# Side-chain changes in a minibinder against BtrO

A phenylalanine, set among charged and polar residues on a helix, marks the binding site on the target, 4-(gamma-L-glutamylamino)butanoyl-[BtrI acyl-carrier protein] monooxygenase BtrO from Niallia circulans. All structures and binding outcomes here come from computational prediction, with no laboratory measurement.

Target sequence: MDNKERNTLYQVVYAISGVTGEDGDELVETFKQGPMEVDKRDFFEIVQRVESLFDCTLDMNLEGPYLIHADEIVTKITKLNV

Starting binder, 91 residues: GVPISKEEMEKVRNNALYVLEAAKVSGSKEIRRLADEFLIVFVEFMKTVLHTDDVELAAELVEELKELKRKVKKLARARGLELIDPNPDDD

Predicted structure:
């Protein structure tokens, strides 16, 4: 993972931590194992914060399940900035 | 798509974050219900802005979002919550 991707991952993790209250280091370990399920309102809040932070548009699904795929988010952000 | 300024988009997003915070901290079923209604309208607003040229519908949806936020704000204040309104001039 290059430095730009690592910095993006930390910023995404920080935003998620601010919404869920989970520790950032624990979130990184969770995302190594797969996506994280959150409730609908947390999902929407995370999406809004990440979109605002990176001035981007993420796909949204209000029907569920509400899964945060941190690796997919980082990849999408990195592609938009190229 | 409907042209919308970055400033106007941020105002809508900030109202969404206000409504979501109120629902998270209040414990009120009515505030949570209004927050869920806000999310439905917000998705319709984004679909309209991104996928249509319907300027009038986009404006109507913005006004509906403001009204839902005002209802949440009224109930939050009645319950003693001191959340900062990001768009006080919209009242």
């Amino acid at each position: 993972m290059d430095n730009k991707e690592r910095n993006t991952l930390y910023q995404v993790v920080y935003a998620i931590s601010g919404v869920t209250g989970e520790d950032g280091d624990e979130l990184v370990e969770t995302f190594k194992q797969g996506p994280m399920e959150v409730d609908k309102r947390d999902f929407f809040e995370i999406v809004q914060r990440v979109e605002s932070l990176f001035d981007c548009t993420l796909d949204m699904n209000l029907e569920g399940p509400y899964l945060i795929h941190a690796d997919e988010i980082v990849t999408k952000i990195t592609k938009l900035n190229v | 798509g409907v042209p919308i300024s970055k400033e106007e988009m941020e105002k809508v997003r900030n109202n969404a974050l206000y409504v979501l915070e109120a629902a998270k901290v209040s414990g009120s079923k009515e505030i949570r219900r209004l927050a869920d209604e806000f999310l439905i309208v917000f998705v319709e607003f984004m679909k309209t802005v991104l996928h249509t040229d319907d300027v009038e519908l986009a404006a109507e949806l913005v006004e509906e979002l403001k009204e839902l936020k005002r209802k949440v704000k009224k109930l939050a204040r009645a319950r003693g919550l001191e959340l900062i309104d990001p768009n006080p001039d919209d009242d």

The binder presents two helices to the site. L20 on helix 1 and L39 and F42 on helix 2 surround that phenylalanine, target F44. Binder K6, R13, K24 and D36 form salt bridges with target D55, E51, E45 and R41, respectively.

Each mutant makes one change to the baseline, the best design so far, and is compared with it. Residues belong to the binder unless marked as the target's.

## L20->W

L20, on helix 1, lies against target R41, F44 and E45. With tryptophan in its place, the mutant is predicted to bind more weakly. No reliable bound arrangement emerges, possibly because the indole is too large for the space that leucine fills.

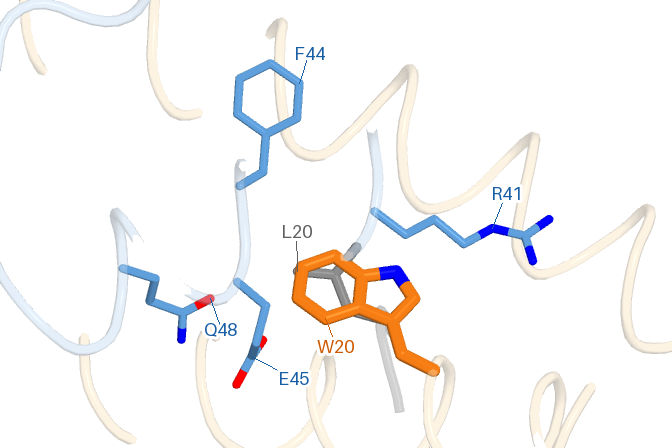
L20->W with target R41, F44, E45 and Q48; close-ups show the old side chain in gray, the new in orange and target residues in blue. These views use one predicted model apiece and draw its polar contacts as dashes; the text counts only contacts that most of the models share.

## L39->F

Phenylalanine replaces L39, a helix 2 residue touching target F44. Predicted affinity falls. The binder's placement becomes uncertain, so contacts offer no explanation, though a rigid ring may fit here less readily than leucine.

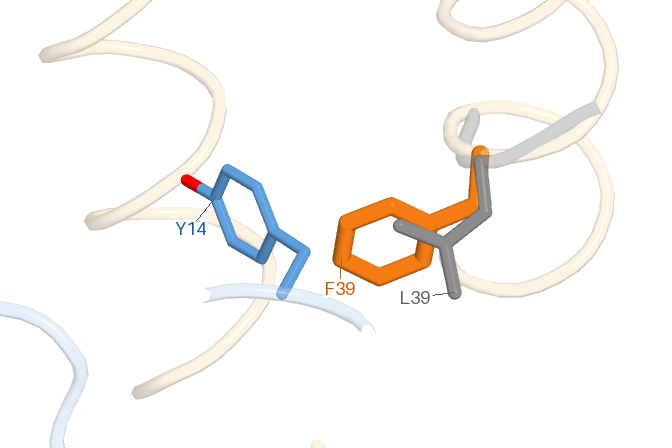
L39->F with target Y14, the old binder overlaid on the new pose.

## R32->E

R32 on helix 2 rests against target R41, putting two positive charges together. The change to glutamate is predicted to improve binding and enters the baseline. E32 keeps the contact without forming a salt bridge, which suggests that relief of repulsion is the main benefit. On helix 1, E10 gains a hydrogen bond to target S52.

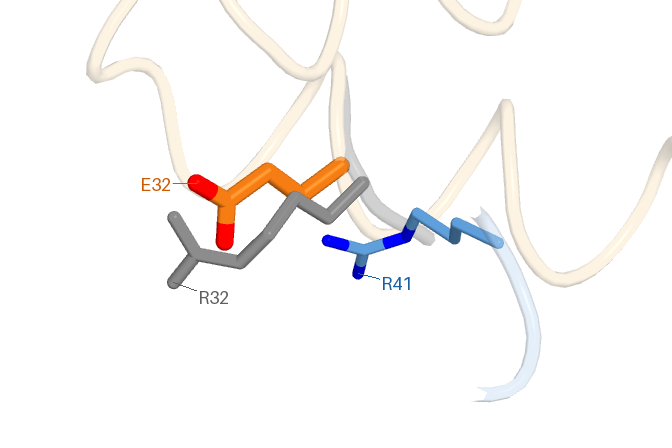
R32->E with target R41.

## V43->A

V43 on helix 2 contacts target F44 and L62. Shortened to alanine, it gives a mutant that is inferior by the score. A43 reaches only target L62, and K47 loses its salt bridge with target E63. Valine's branches probably help span the two hydrophobic side chains.

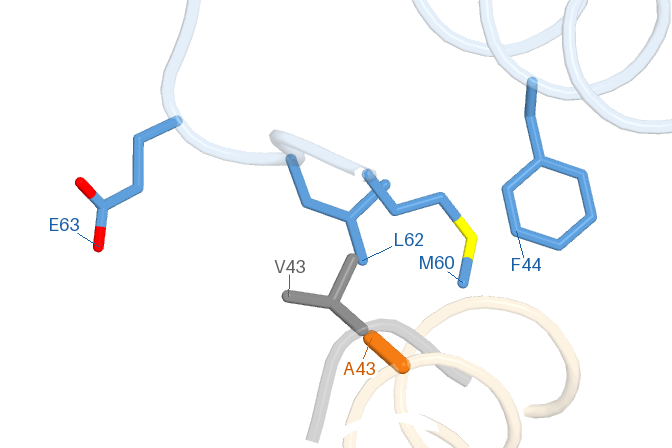
V43->A with target F44, M60, L62 and E63.

## F42->H

Histidine replaces F42, which in this baseline leans from helix 2 onto target Q48. Predicted affinity rises sharply, and the mutant becomes the baseline. H42 hydrogen-bonds to target Q48, and A16 also comes into contact with that glutamine. A ring bearing nitrogens likely suits the amide better than a purely hydrocarbon one.

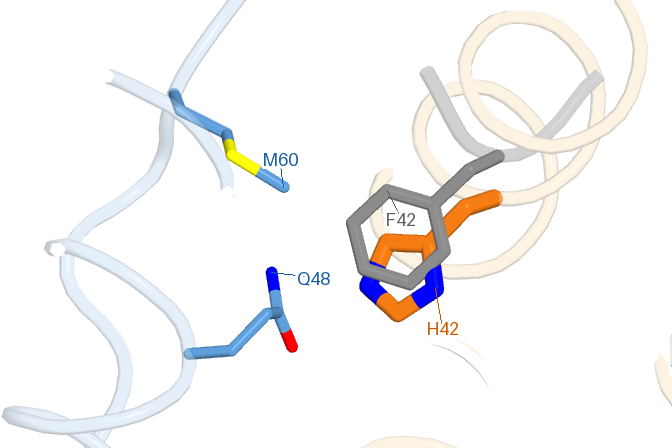
F42->H with target Q48 and M60.

## V43->A with H42

With H42 in place, V43 still touches target F44 and L62. Changing it to alanine is predicted to impair binding. A43 only grazes target L62, and a new contact between A16 and target F44 apparently cannot make up for the lost packing.

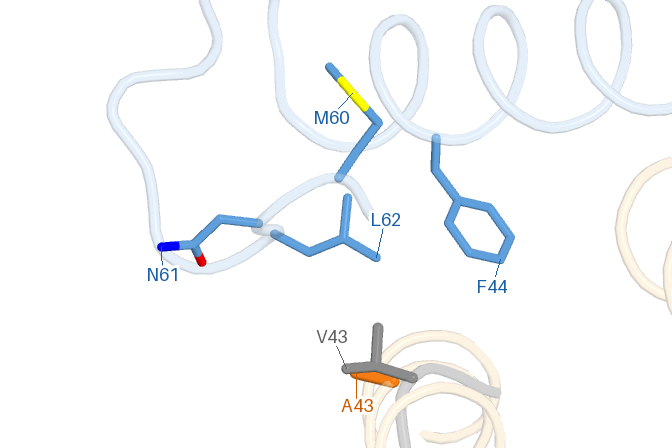
V43->A with target F44, M60, N61 and L62.

## K6->H

K6 on helix 1 now lies against D55, in a target loop, without its initial salt bridge. The histidine mutant is predicted to bind more tightly and is carried forward. H6 keeps the contact and adds a hydrogen bond to target D55, which may anchor this end of the helix. Helix 2 also gains contacts with target L62 and E63.

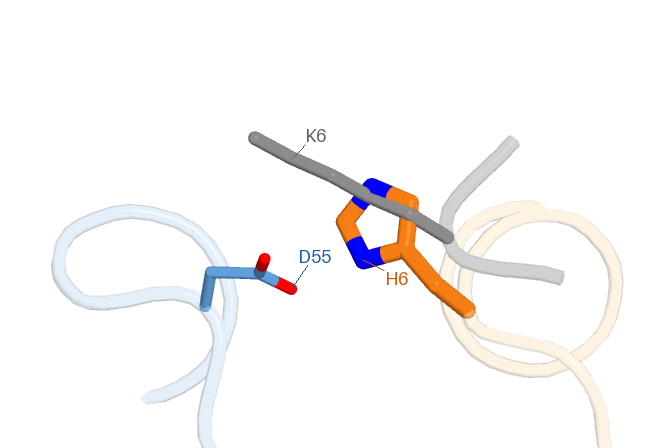
K6->H with target D55.

## E10->N

Asparagine replaces E10, the helix 1 residue hydrogen-bonded to target S52. Predicted affinity falls. N10 scarcely reaches the serine, suggesting that the shorter side chain cannot sustain that bond.

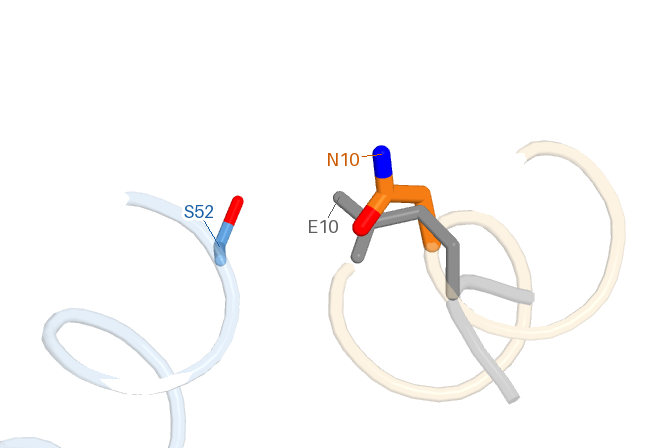
E10->N with target S52.

## M46->L

M46 on helix 2 sits against target L62. With leucine here, the mutant is predicted to bind far more weakly. L46 meets target M60 instead, and R13, L17 and L39 each lose a contact, although others form elsewhere. Branched leucine may fit the loop less well than flexible methionine, shifting both helices.

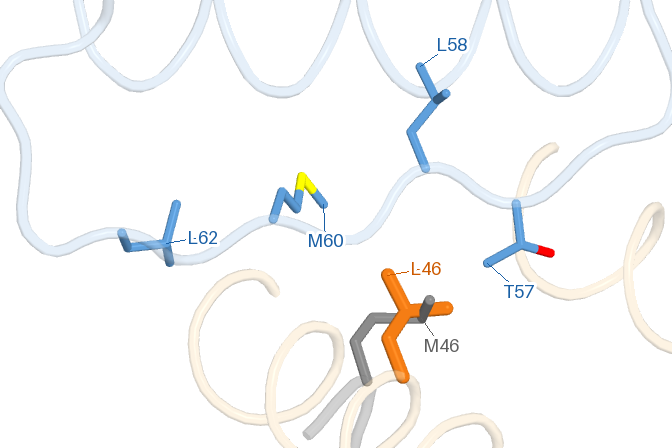
M46->L with target T57, L58, M60 and L62.

## V43->A with H6 and H42

In the baseline carrying both histidines, V43 contacts target F44, L62 and E63. The alanine mutant is far inferior by the score. It has no dependable docked position, consistent with valine supplying packing that a lone methyl group cannot.

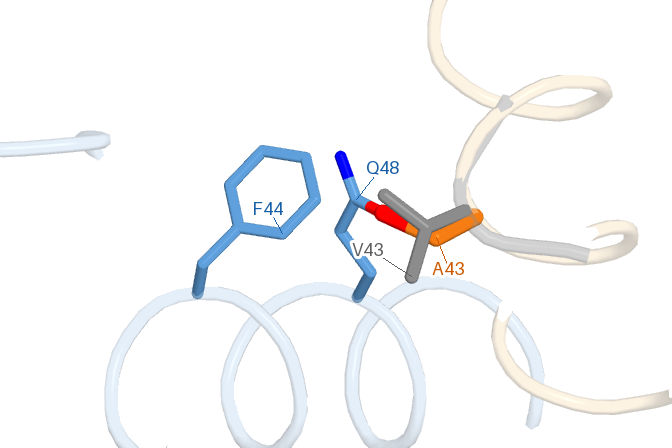
V43->A with target F44 and Q48, the old binder overlaid on the new pose.

## L50->Q

Glutamine replaces L50, which extends from helix 2 over target loop residues T57 and D59. The change is predicted to impair binding. Q50 retains only target T57, and H42 loses contact with target F44. Leucine's nonpolar bulk seems to cover this loop better, despite its polar neighbors.

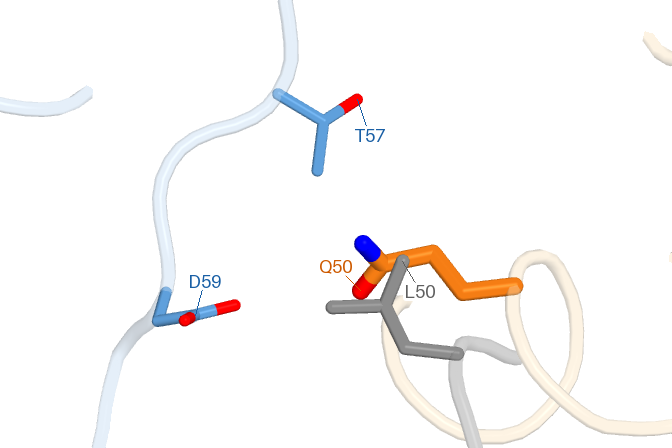
L50->Q with target T57 and D59.

## D36->H

D36 on helix 2 forms a salt bridge with target R41. When it becomes histidine, predicted affinity falls steeply. The modelled complex is unreliable, plausibly because a mostly neutral ring cannot replace the carboxylate's attraction to arginine.

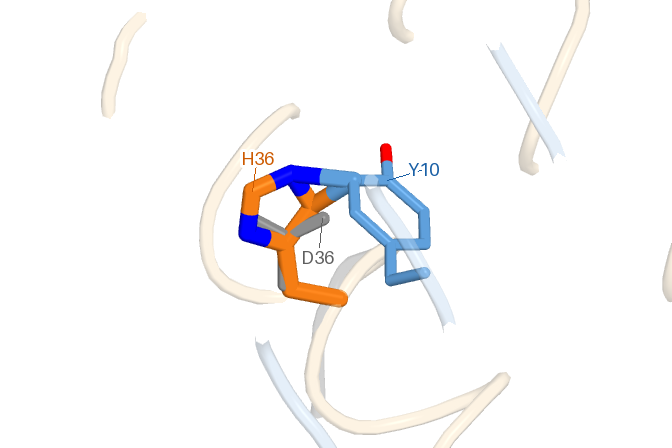
D36->H with target Y10, the old binder overlaid on the new pose.

## D36->Y

Tyrosine replaces the same aspartate, the partner of target R41. The mutant is predicted to bind much more weakly. Again no well-defined complex results. Both replacements remove charge and add bulk, so either effect could be responsible.

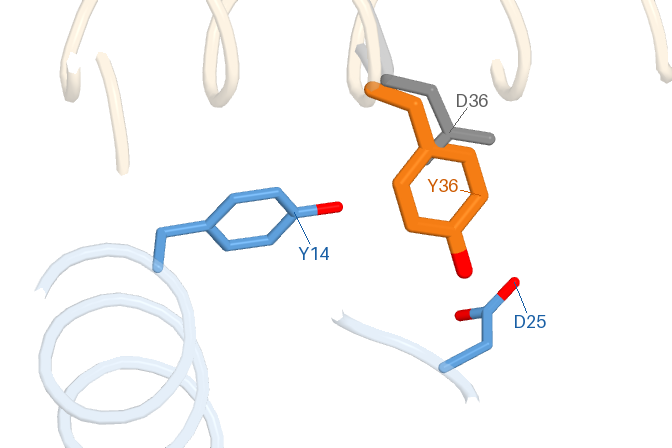
D36->Y with target Y14 and D25, the old binder overlaid on the new pose.

## H42->F

H42, which touches target F44 and hydrogen-bonds to target Q48, returns to phenylalanine. This is predicted to impair binding severely. F42 touches both residues but cannot form the hydrogen bond, and A16 parts from target Q48. Ring packing alone therefore seems a poor substitute for histidine's polarity.

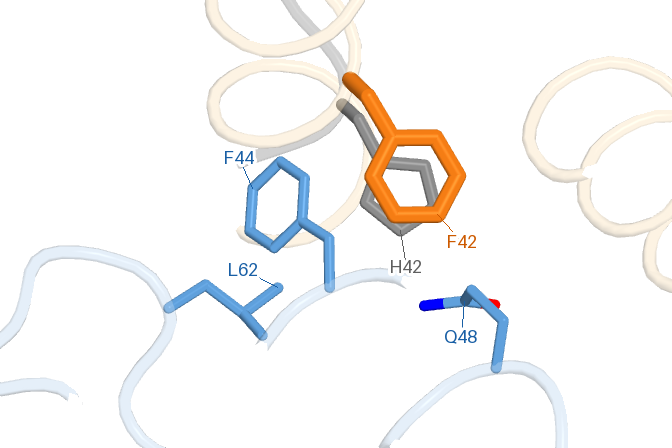
H42->F with target F44, Q48 and L62.

## I40->D

Aspartate replaces I40, a helix 2 residue in only marginal contact with target K40. The mutant is superior by the score and becomes the baseline. D40 forms a salt bridge with that lysine, and L39 gains contact with target R41. The charge pair probably puts an underused position to work.

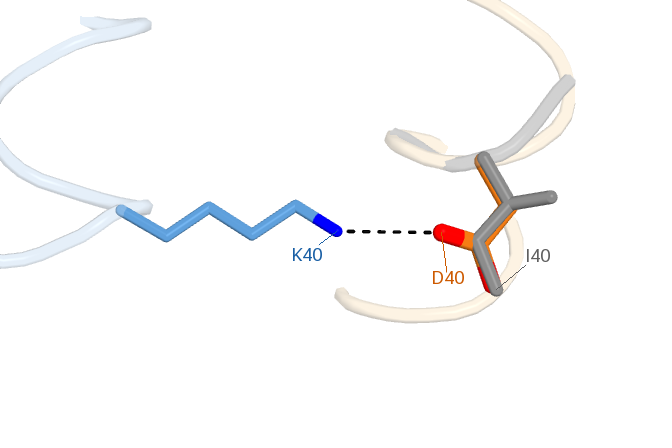
I40->D with target K40.

## L17->Y

L17 on helix 1 nestles among target E45, Q48 and R49. The tyrosine mutant is predicted to bind far more weakly. Its position on the target cannot be assigned with confidence; the long aromatic side chain may crowd the target helix.

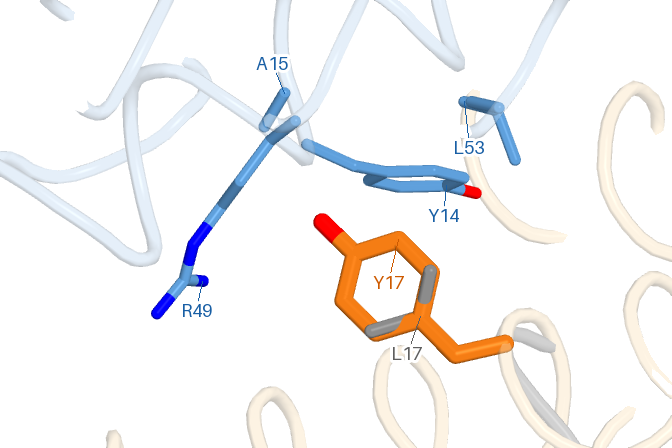
L17->Y with target Y14, A15, R49 and L53, the old binder overlaid on the new pose.

## E10->N with D40

In the baseline carrying D40, E10 both touches and hydrogen-bonds to target S52. With asparagine here, predicted affinity is essentially unchanged, and the baseline keeps E10. N10 bonds to target D55 instead, R13 bonds to target T57, and E32 forms a salt bridge with target R41. These gains may offset the lost serine bond, unlike in the earlier asparagine mutant.

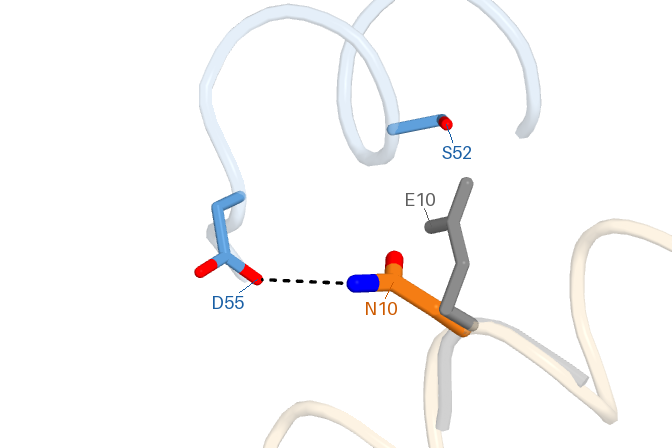
E10->N with target S52 and D55.

## K47->N

K47 on helix 2 lies against target E63 and forms a salt bridge with it. The change to asparagine is predicted to impair binding. N47 hardly contacts the glutamate, probably lacking both the reach and the charge to hold it.

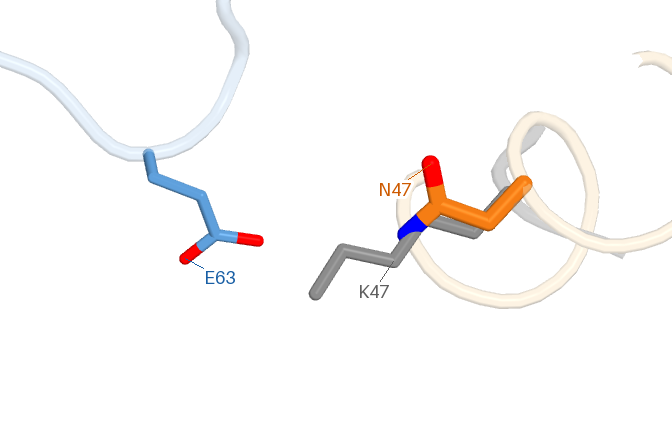
K47->N with target E63.

## The design with K6->H, R32->E, I40->D and F42->H

The best design overall carries these four changes. It is predicted to bind far more tightly than the start, and its interface is modelled with confidence.

Final binder: GVPISHEEMEKVRNNALYVLEAAKVSGSKEIERLADEFLDVHVEFMKTVLHTDDVELAAELVEELKELKRKVKKLARARGLELIDPNPDDD

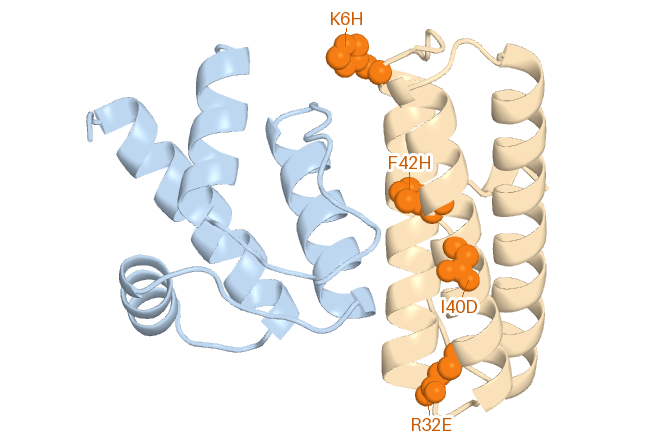
The final complex, with the target in pale blue, the binder in pale orange and the side chains that differ from the start as orange spheres.

## What the predictions favor

At the center, the predictions favor medium-sized aliphatic side chains: L20, L39 and V43 around target F44, with L17 further along the target helix. M46 and L50 extend the packing onto the target loop. Aromatic replacements at binder positions 17, 20 and 39 are disfavored, as are alanine at 43, leucine at 46 and glutamine at 50.

Histidine is strongly preferred to phenylalanine at binder position 42, near target Q48, although the hydrogen bond seen in earlier baselines is not evident in the final model. Histidine also suits position 6, where it bonds to target D55. At position 10, glutamate matches or exceeds asparagine, depending on the baseline.

Around this center, the predictions favor complementary charge: acidic E32, D36 and D40 facing target K40 and R41, and basic K47 reaching target E63. R13 and K24 pair with target E51 and E45, though no mutant tests them. The charge patterns to avoid are an arginine facing target R41, a bulky neutral ring in place of D36, and a short neutral side chain in place of K47.